# Tuning a minibinder against a Bowmanella DUF306 protein

The target is a DUF306 domain-containing protein from Bowmanella: MAGVLLSVGLLGCAQTPEQAGEGDKAPQNTLSGQWQLVELMGHPIKAEKGPNLEFNEEGRVSGFAGCNRFFGDVEVKGLSIHFGQLGATMMACPDMQIESKFMQVLEKADNYSLGNDSLSLNKARMAPLARFERVKAD

The starting design is an 84-residue minibinder: GVERLEFRSFEEFRRFYEKNFREELKKIKDPEGKRYFRRRYRRNMRFLEKNKKKFPELARFFDPSPRTLSAERKGGRVILYVVN

Folding the sequences together gives this model.
Amino acid sequence: MAGVLLSVGLLGCAQTPEQAGEGDKAPQNTLSGQWQLVELMGHPIKAEKGPNLEFNEEGRVSGFAGCNRFFGDVEVKGLSIHFGQLGATMMACPDMQIESKFMQVLEKADNYSLGNDSLSLNKARMAPLARFERVKAD
Amino acid sequence: GVERLEFRSFEEFRRFYEKNFREELKKIKDPEGKRYFRRRYRRNMRFLEKNKKKFPELARFFDPSPRTLSAERKGGRVILYVVN
């Protein structure tokens, strides 16, 4: 019986394939990860001062809304997305209008478009409500 | 530096949270900004009251500063560590 050869030769090679896309070395084309807002309701946003968010693998979202940090649940089914009731910290800032619009976009979005390093949050088939770029891990 | 805020109960934290809301609201001059801020406060307060048994874990999510580092419960007290 080539049990040792079968466990090493056939199954062993399959456990570390060159194209293991779910590995830790290359980003997956997935919603999970960190995203920097670059456009909000058609207007460019400077990345250094703009909102950002992170989706985790457990259906939670958190991030920076422009002044306050926010958090909550997100439900994703296929290309549909729905943000639950979002909480946020309670600081006042000069940029309350950006935060207000950003949080409104999260409430309104019902679908998304996803590329390797790009994300759009959309409402129906209208122009995207928000565009993001993926933040590389450092 | 890091500031240490200590509350003996959820009720002490709630009073601090309400006081902070009133103070921050005064800094907003735009009527739309004020309306947004009041709406946010009401939603947050409802959530806090509904889930107060999960305190202090929830305190860090509703701290008035985006710089809260951590929260802990110690003998019925709640302690927040905040970057000021």
């Amino acid at each position: 019986m080539a049990g040792v050869l079968l466990s090493v030769g056939l199954l062993g090679c399959a456990q570390t394939p060159e194209q293991a896309g779910e590995g830790d070395k290359a980003p997956q084309n997935t919603l999970s990860g960190q995203w920097q807002l670059v456009e909000l309701m058609g207007h460019p946003i400077k990345a250094e001062k703009g909102p950002n968010l992170e989706f985790n693998e457990e259906g939670r979202v958190s991030g920076f809304a422009g002044c306050n940090r926010f958090f909550g649940d997100v439900e994703v089914k296929g290309l549909s997305i729905h943000f639950g009731q979002l909480g946020a910290t309670m600081m006042a800032c000069p940029d309350m209008q950006i935060e207000s619009k950003f949080m409104q976009v999260l409430e309104k979005a019902d679908n998304y478009s996803l590329g390797n390093d790009s994300l759009s949050l959309n409402k129906a088939r209208m122009a995207p409500l928000a565009r993001f770029e993926r933040v590389k891990a450092d | 530096g890091v500031e240490r805020l200590e509350f003996r109960s959820f009720e002490e934290f709630r009073r601090f949270y309400e006081k902070n809301f009133r103070e921050e609201l005064k800094k907003i001059k735009d009527p739309e900004g004020k309306r947004y801020f009041r709406r946010r406060y009401r939603r947050n307060m409802r959530f806090l009251e509904k889930n107060k048994k999960k305190f202090p874990e929830l305190a860090r999510f509703f701290d008035p500063s985006p710089r809260t580092l951590s929260a802990e419960r110690k003998g019925g007290r709640v302690i927040l560590y905040v970057v000021n």

The site centers on the target loop from Q85 to A92, which offers backbone hydrogen-bonding groups and two methionines, M90 and M91. Nearby, a target helix carries M96, E99 and S100, and a strand carries R69 and F71. The starting binder engages mainly through helix 2, with help from helix 1 and its loops.

Every structure and effect here is computed rather than measured, with outcomes resting on how a structure prediction model rates the interface. Each variant mutates the running best binder, which changes only when a variant beats it.

## 1. Y17I+F37V

Binder Y17, in helix 1, grazes target M90, while F37, in helix 2, rests against target M90, M91 and A92. Does Y17I+F37V compromise recognition?

Prediction: Yes, severely. The model finds no reliable placement for the binder. Shrinking two aromatic side chains may remove packing around the methionines, though their effects cannot be separated.

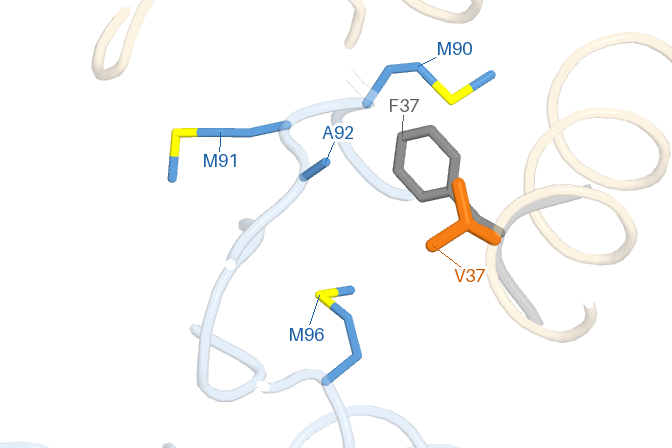
F37V beside target M90, M91, A92 and M96, with the old side chain gray, the new one orange and target residues blue. Each close-up shows one of several predicted models, with close polar atoms joined by dashes; the discussion ignores those that don't recur across predictions.

## 2. F47L+F61S

Binder F47, in helix 2, has no consistent target contact, and F61, in helix 3, just reaches target F71. What happens to binding with F47L+F61S?

Prediction: Binding is expected to increase, making this the running best. The binder shifts: L47 brushes target Q85, L86 and G87, S61 stays near target F71, and binder K27 gains contact with target A92. Shedding bulk may let the binder settle more comfortably.

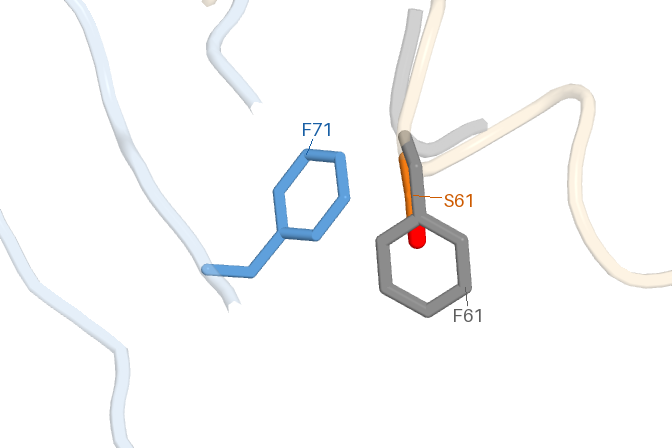
F61S beside target F71.

## 3. A59L

Binder A59 sits in helix 3 without a regular partner on the target. Would A59L hurt how the binder sticks?

Prediction: Yes, it is predicted to hurt, so alanine stays. L59 finds no partner either, yet the pose moves. The contacts do not explain the loss.

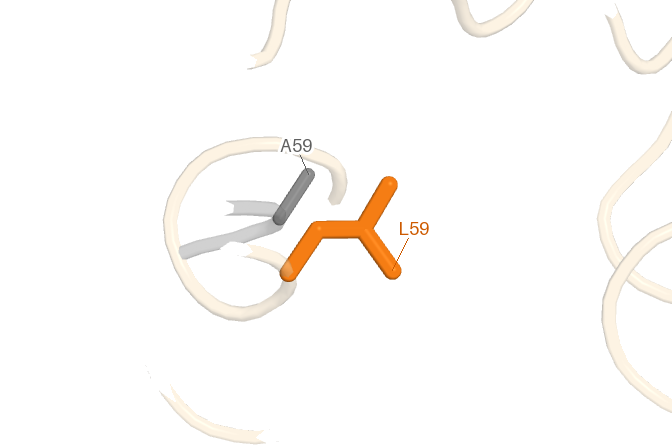
A59L, with no target residue close enough to draw.

## 4. F37Y+L47V

Binder F37 now nestles against target M90, M91 and M96, while L47 skims target Q85 to G87. Would F37Y+L47V make a poorer binder?

Prediction: Yes, a far poorer one in the model, with no dependable pose. Tyrosine's hydroxyl may be unwelcome among the methionines, or the branched valine may unsettle helix 2.

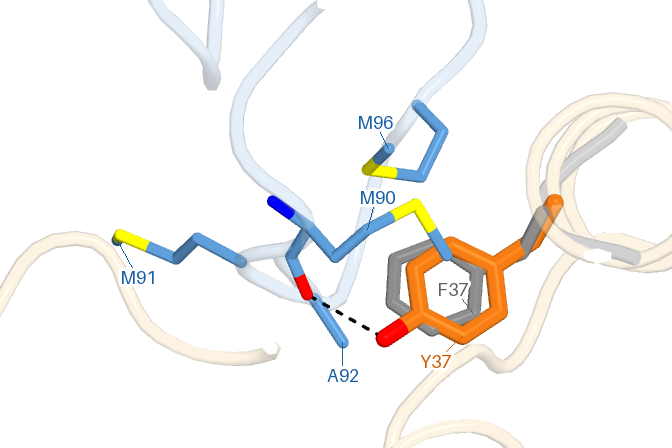
F37Y with target M90, M91, A92 and M96.

## 5. F21L+R40L

Binder F21, in helix 1, leans on target M90. R40, in helix 2, lies against target A88 and M90 and hydrogen-bonds to the target's L86 backbone. Does F21L+R40L compromise recognition?

Prediction: Yes, modelled recognition suffers. L21 only grazes M90, and L40 keeps its packing but loses the hydrogen bond. In the shifted pose, binder R43 bonds to that backbone instead and binder F37 regains target A92, apparently without making up the difference.

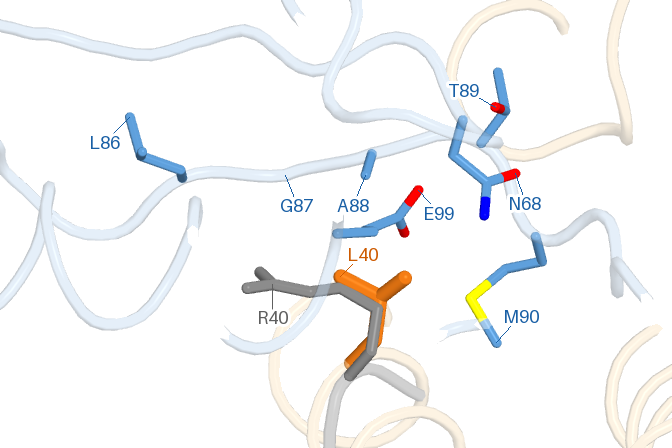
R40L near target L86, A88 and M90.

## 6. S61R

Binder S61 makes only glancing contact with target F71. What happens to binding with S61R?

Prediction: Computed binding stays about level, so serine remains. The pose shifts and R61 lies against F71, but it also approaches the target's R60. Repulsion between the two positive charges may cancel the added packing.

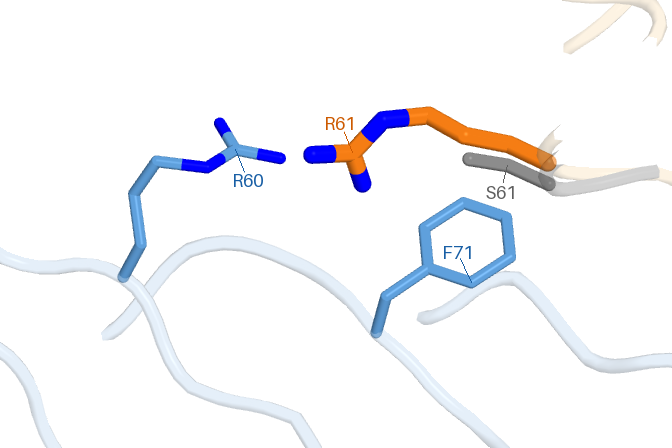
S61R with target R60 and F71.

## 7. R40T+P66D

Binder R40 contacts target L86, A88 and M90, while the binder's loop residue P66 rests on target M91. Would R40T+P66D hurt binding?

Prediction: No, likely no real effect, and the running best stands. T40 retains only M90. As the pose adjusts, D66 contacts target T89 and forms a salt bridge with target R69, and binder R43 takes up the L86 backbone bond. These gains may offset the losses.

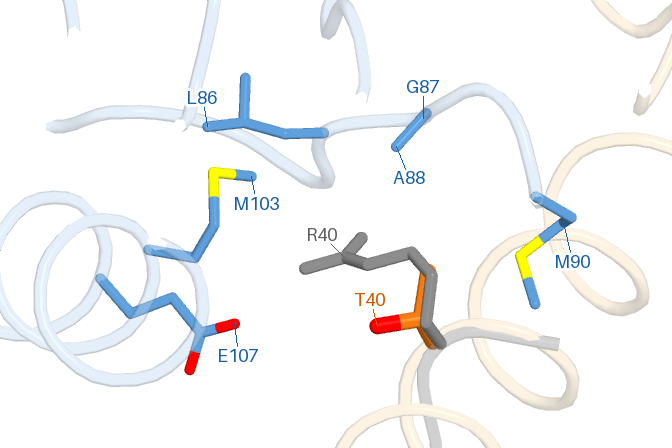
R40T near target L86, A88 and M90.

## 8. E24I+F37Q

Binder E24, in helix 1, touches target A92 and hydrogen-bonds to its backbone. F37 sits among target M90, M91 and M96. With E24I+F37Q, would this be a poorer binder?

Prediction: Yes, it is modelled as far poorer, with no trustworthy pose. Isoleucine cannot make glutamate's side-chain hydrogen bond, and glutamine brings a polar group to an oily patch. Either could contribute.

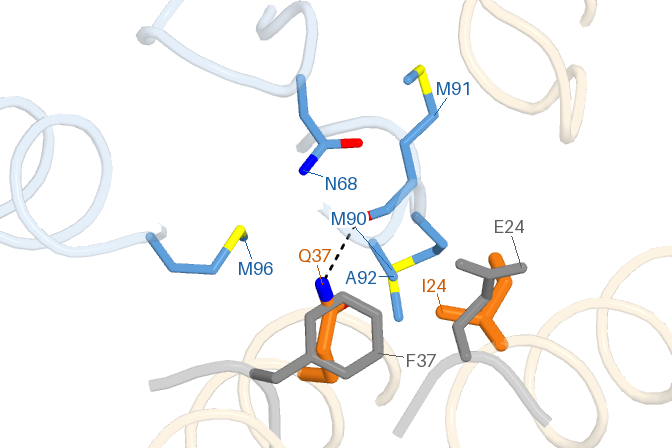
F37Q and E24I with target M90, M91, A92 and M96.

## 9. F37I+P64Y

Binder F37 and the loop residue P64 both meet target M90, the first through its ring and the second through a hydrogen bond between backbones. Does F37I+P64Y compromise recognition?

Prediction: Yes, predicted recognition falls sharply, and no clear pose emerges. Isoleucine may fit the methionines poorly, while replacing proline could loosen the binder loop.

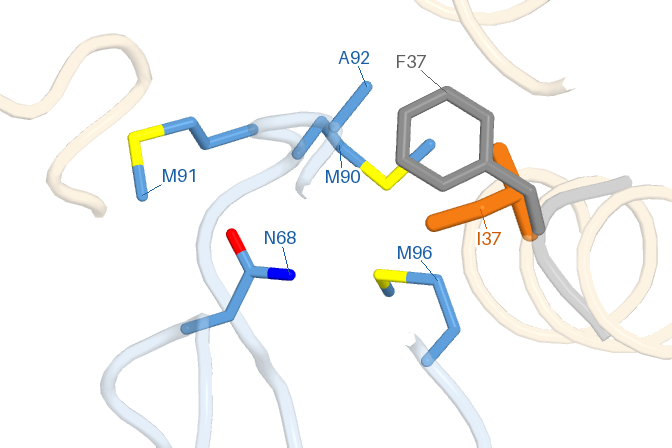
F37I near target N68, M90, M91, A92 and M96.

## 10. F21T+F37K

Binder F21 and F37 both press on target M90, and F37 also reaches target M91 and M96. What happens to binding with F21T+F37K?

Prediction: Modelled binding drops steeply, leaving the binder's position uncertain. Trading two hydrophobic rings for a small polar group and a charge probably leaves the methionines poorly covered.

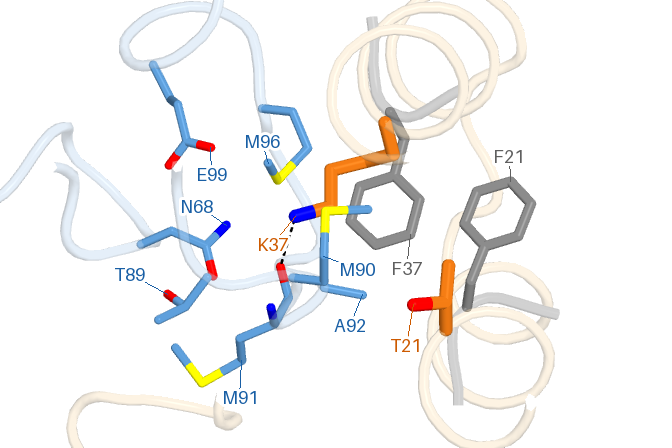
F37K and F21T around target M90, M91 and M96.

## 11. R43F+N44W

In binder helix 2, R43 forms a salt bridge with target E107, and N44 hydrogen-bonds to the backbone of target A88. Would R43F+N44W hurt how the binder sticks?

Prediction: Yes, it is expected to hurt badly. No convincing complex forms. The two large rings replace polar contacts and may also crowd the target loop.

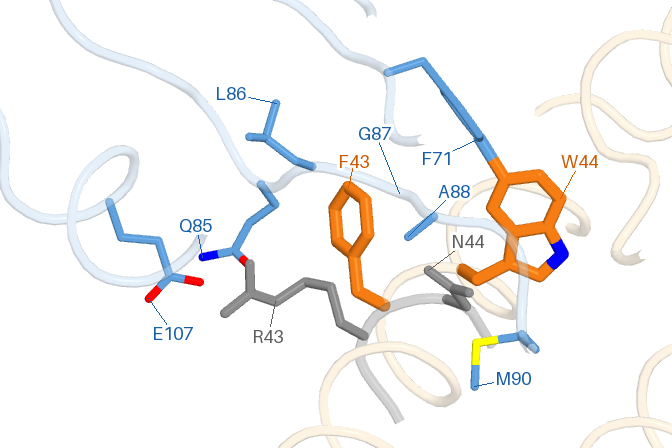
N44W and R43F near target Q85, L86, A88 and E107.

## 12. F37I

Binder F37, the partner of target M90, M91 and M96, now changes alone. Would F37I make a poorer binder?

Prediction: Yes, a far poorer one by computation, again without a reliable pose. This mutation is therefore enough to produce a loss like that of variant 9, without P64Y. Isoleucine is hydrophobic too, so the patch likely needs phenylalanine's reach and flat face, a shape that often pairs well with methionine sulfur.

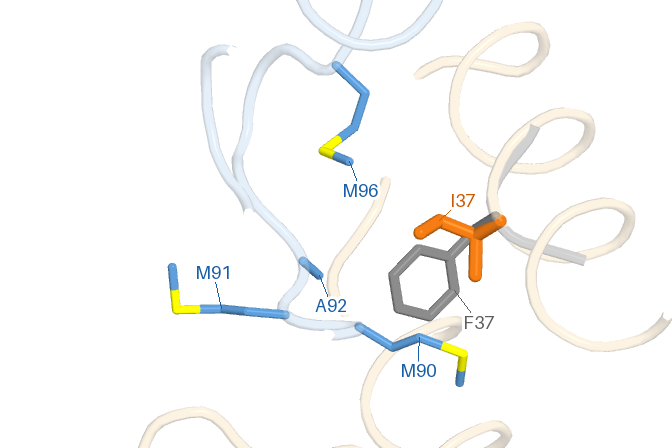
F37I with target M90, M91, A92 and M96.

## 13. R67Q

The binder's loop residue R67 lightly brushes target M91. Does R67Q compromise recognition?

Prediction: No, modelled recognition is essentially unaffected, and arginine stays. Q67 makes no lasting target contact, suggesting that the original touch contributes little.

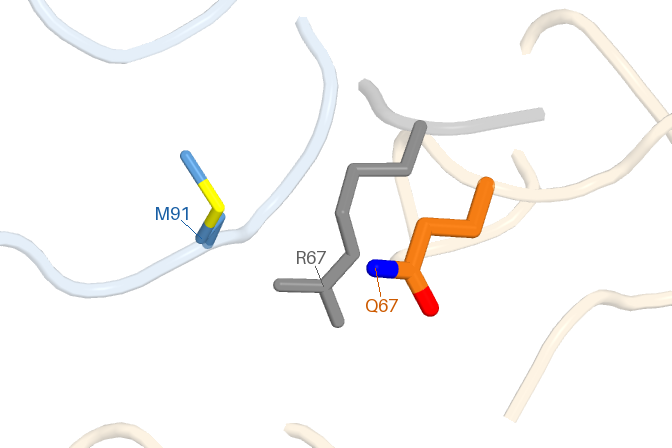
R67Q beside target M91.

## 14. R43Q+P64Q

Binder R43 pairs with target E107, and P64 shares a backbone hydrogen bond with target M90. What happens to binding with R43Q+P64Q?

Prediction: Expected binding stays about the same, so neither mutation is kept. In a shifted pose, Q43 skims target Q85 and Q64 rests against M90. The salt bridge and the proline both appear replaceable, at least in this combination.

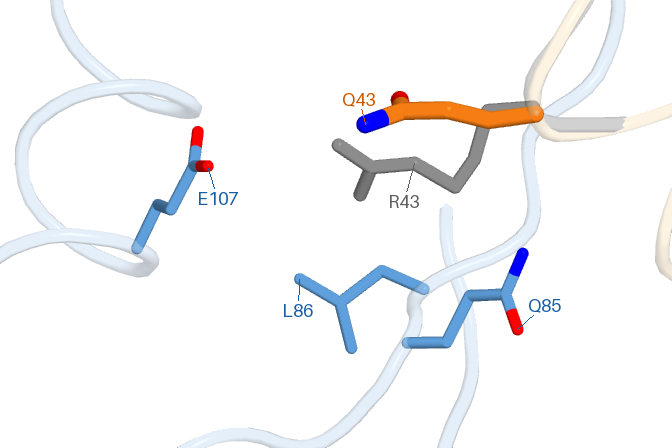
R43Q with target Q85, L86 and E107.

## 15. N44Y+P64G

Binder N44 and P64 hydrogen-bond to the target backbone at A88 and M90, respectively. Would N44Y+P64G hurt binding?

Prediction: Yes, a large loss is predicted, with no settled pose. As in variant 11, a bulky ring replaces N44, hinting that this spot needs a small polar side chain. Neither variant isolates that change, however, and glycine could also make the loop too flexible.

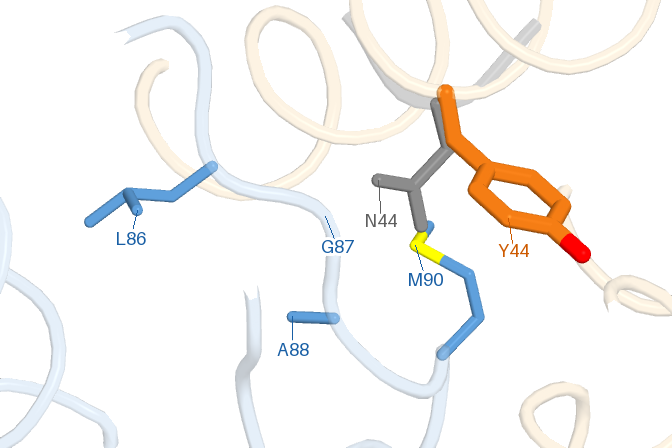
N44Y beside target L86, G87, A88 and M90.

## 16. F21Y+R43Q

Binder F21 lies against target M90, and R43 holds its salt bridge to target E107. With F21Y+R43Q, would this be a poorer binder?

Prediction: No, it is modelled as a better one and becomes the running best. Y21 and Q43 only graze those same partners, and binder R40 loses its packing against target A88. These thinner contacts do not explain the gain, and neither mutation can take sole credit.

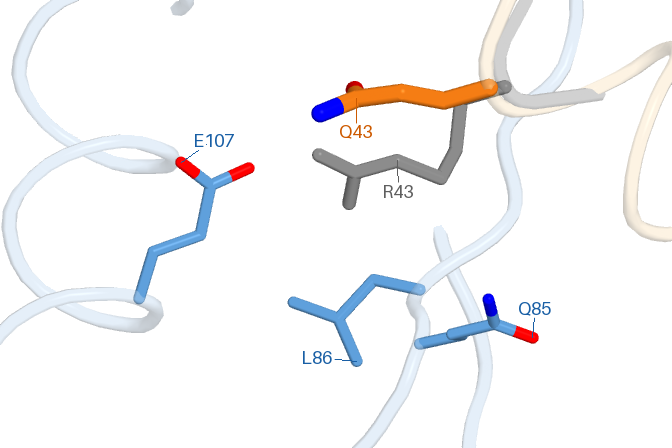
R43Q near target Q85, L86 and E107.

## 17. Q43H+D63S

Binder Q43 just reaches target E107, and the loop residue D63 brushes target T89. Does Q43H+D63S compromise recognition?

Prediction: No, predicted recognition improves, and both mutations carry forward. H43 rests on target Q85 and hydrogen-bonds to the target's L86 backbone, while S63 skims target T89 and M90. Binder Y41 gains packing with target M90, and binder P66 with target N68. A closer fit along the target loop plausibly accounts for the gain.

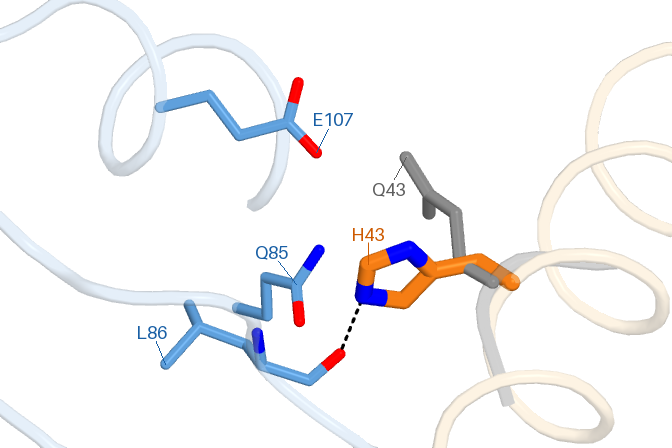
Q43H with target Q85, L86 and E107.

## 18. Y36M+F37N

Binder Y36, in helix 2, lies across target M96, E99 and S100, hydrogen-bonding to E99. Its neighbor F37 covers target M90, M91 and M96. What happens to binding with Y36M+F37N?

Prediction: Computed binding decreases greatly, and the model cannot place the binder with confidence. Losing both rings probably strips away central packing, though Y36's own share is unknown.

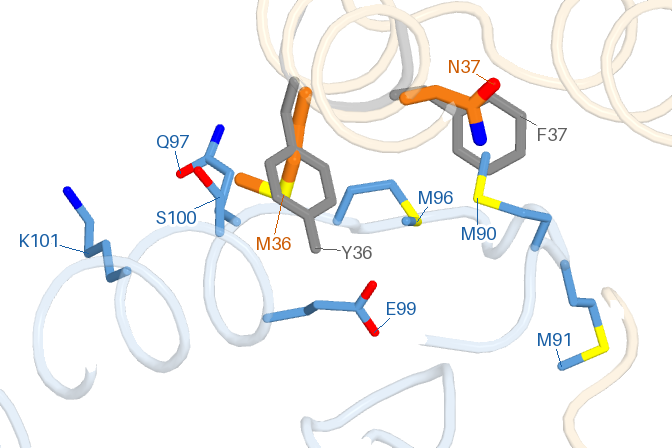
Y36M and F37N, laid onto the earlier design's pose, near target M90, M91, M96, E99 and S100.

## 19. V83R

Binder V83, in strand 3, has no persistent contact with the target. Would V83R hurt how the binder sticks?

Prediction: No, it is expected to help, and it joins the running best. R83 makes no stable target contact either, and binder P66 loses its packing against target N68. The contacts leave this improvement unexplained.

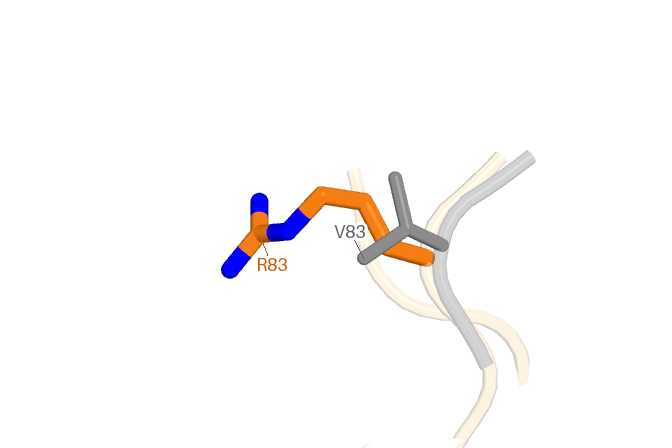
V83R, with no target residue near enough to show.

## What this target wants from a binder

The best design overall is variant 19, carrying F21Y+R43H+F47L+F61S+D63S+V83R: GVERLEFRSFEEFRRFYEKNYREELKKIKDPEGKRYFRRRYRHNMRLLEKNKKKFPELARSFSPSPRTLSAERKGGRVILYVRN

Its interface is confidently modelled, and its predicted binding is far better than that of the starting design.

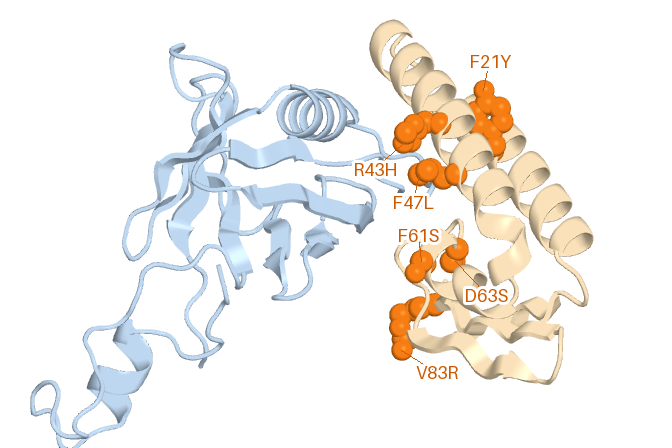
The final complex, with the target pale blue, the binder pale orange and side chains that differ from the start as orange spheres.

Above all, the predictions favor phenylalanine at binder position 37, against target M90, M91 and M96. Every variant replacing it, whether with valine, isoleucine, tyrosine, glutamine, lysine or asparagine, fares far worse, although only isoleucine is tested alone. More aromatic rings surround it: binder Y17 and Y41 meet target M90, and binder Y36 covers the target helix.

The favored design also offers hydrogen bonds along the target loop's backbone. Binder R40 and H43 bond to target L86, binder Y17 and N44 to target A88, binder N20 and P64 to target M90, and binder E24 to target A92. At the edges, binder L47 meets target Q85, binder S61 and F62 meet target F71, and binder K27 and I28 flank target A92.

The predictions favor keeping the small, polar N44 and avoiding bulky rings there, though that evidence comes from paired mutations. They tolerate losing the salt bridge to target E107, show no gain from an arginine near target R60, and disfavor leucine at binder position 59. That last result and V83R show that residues without direct target contacts can still move predicted binding in either direction.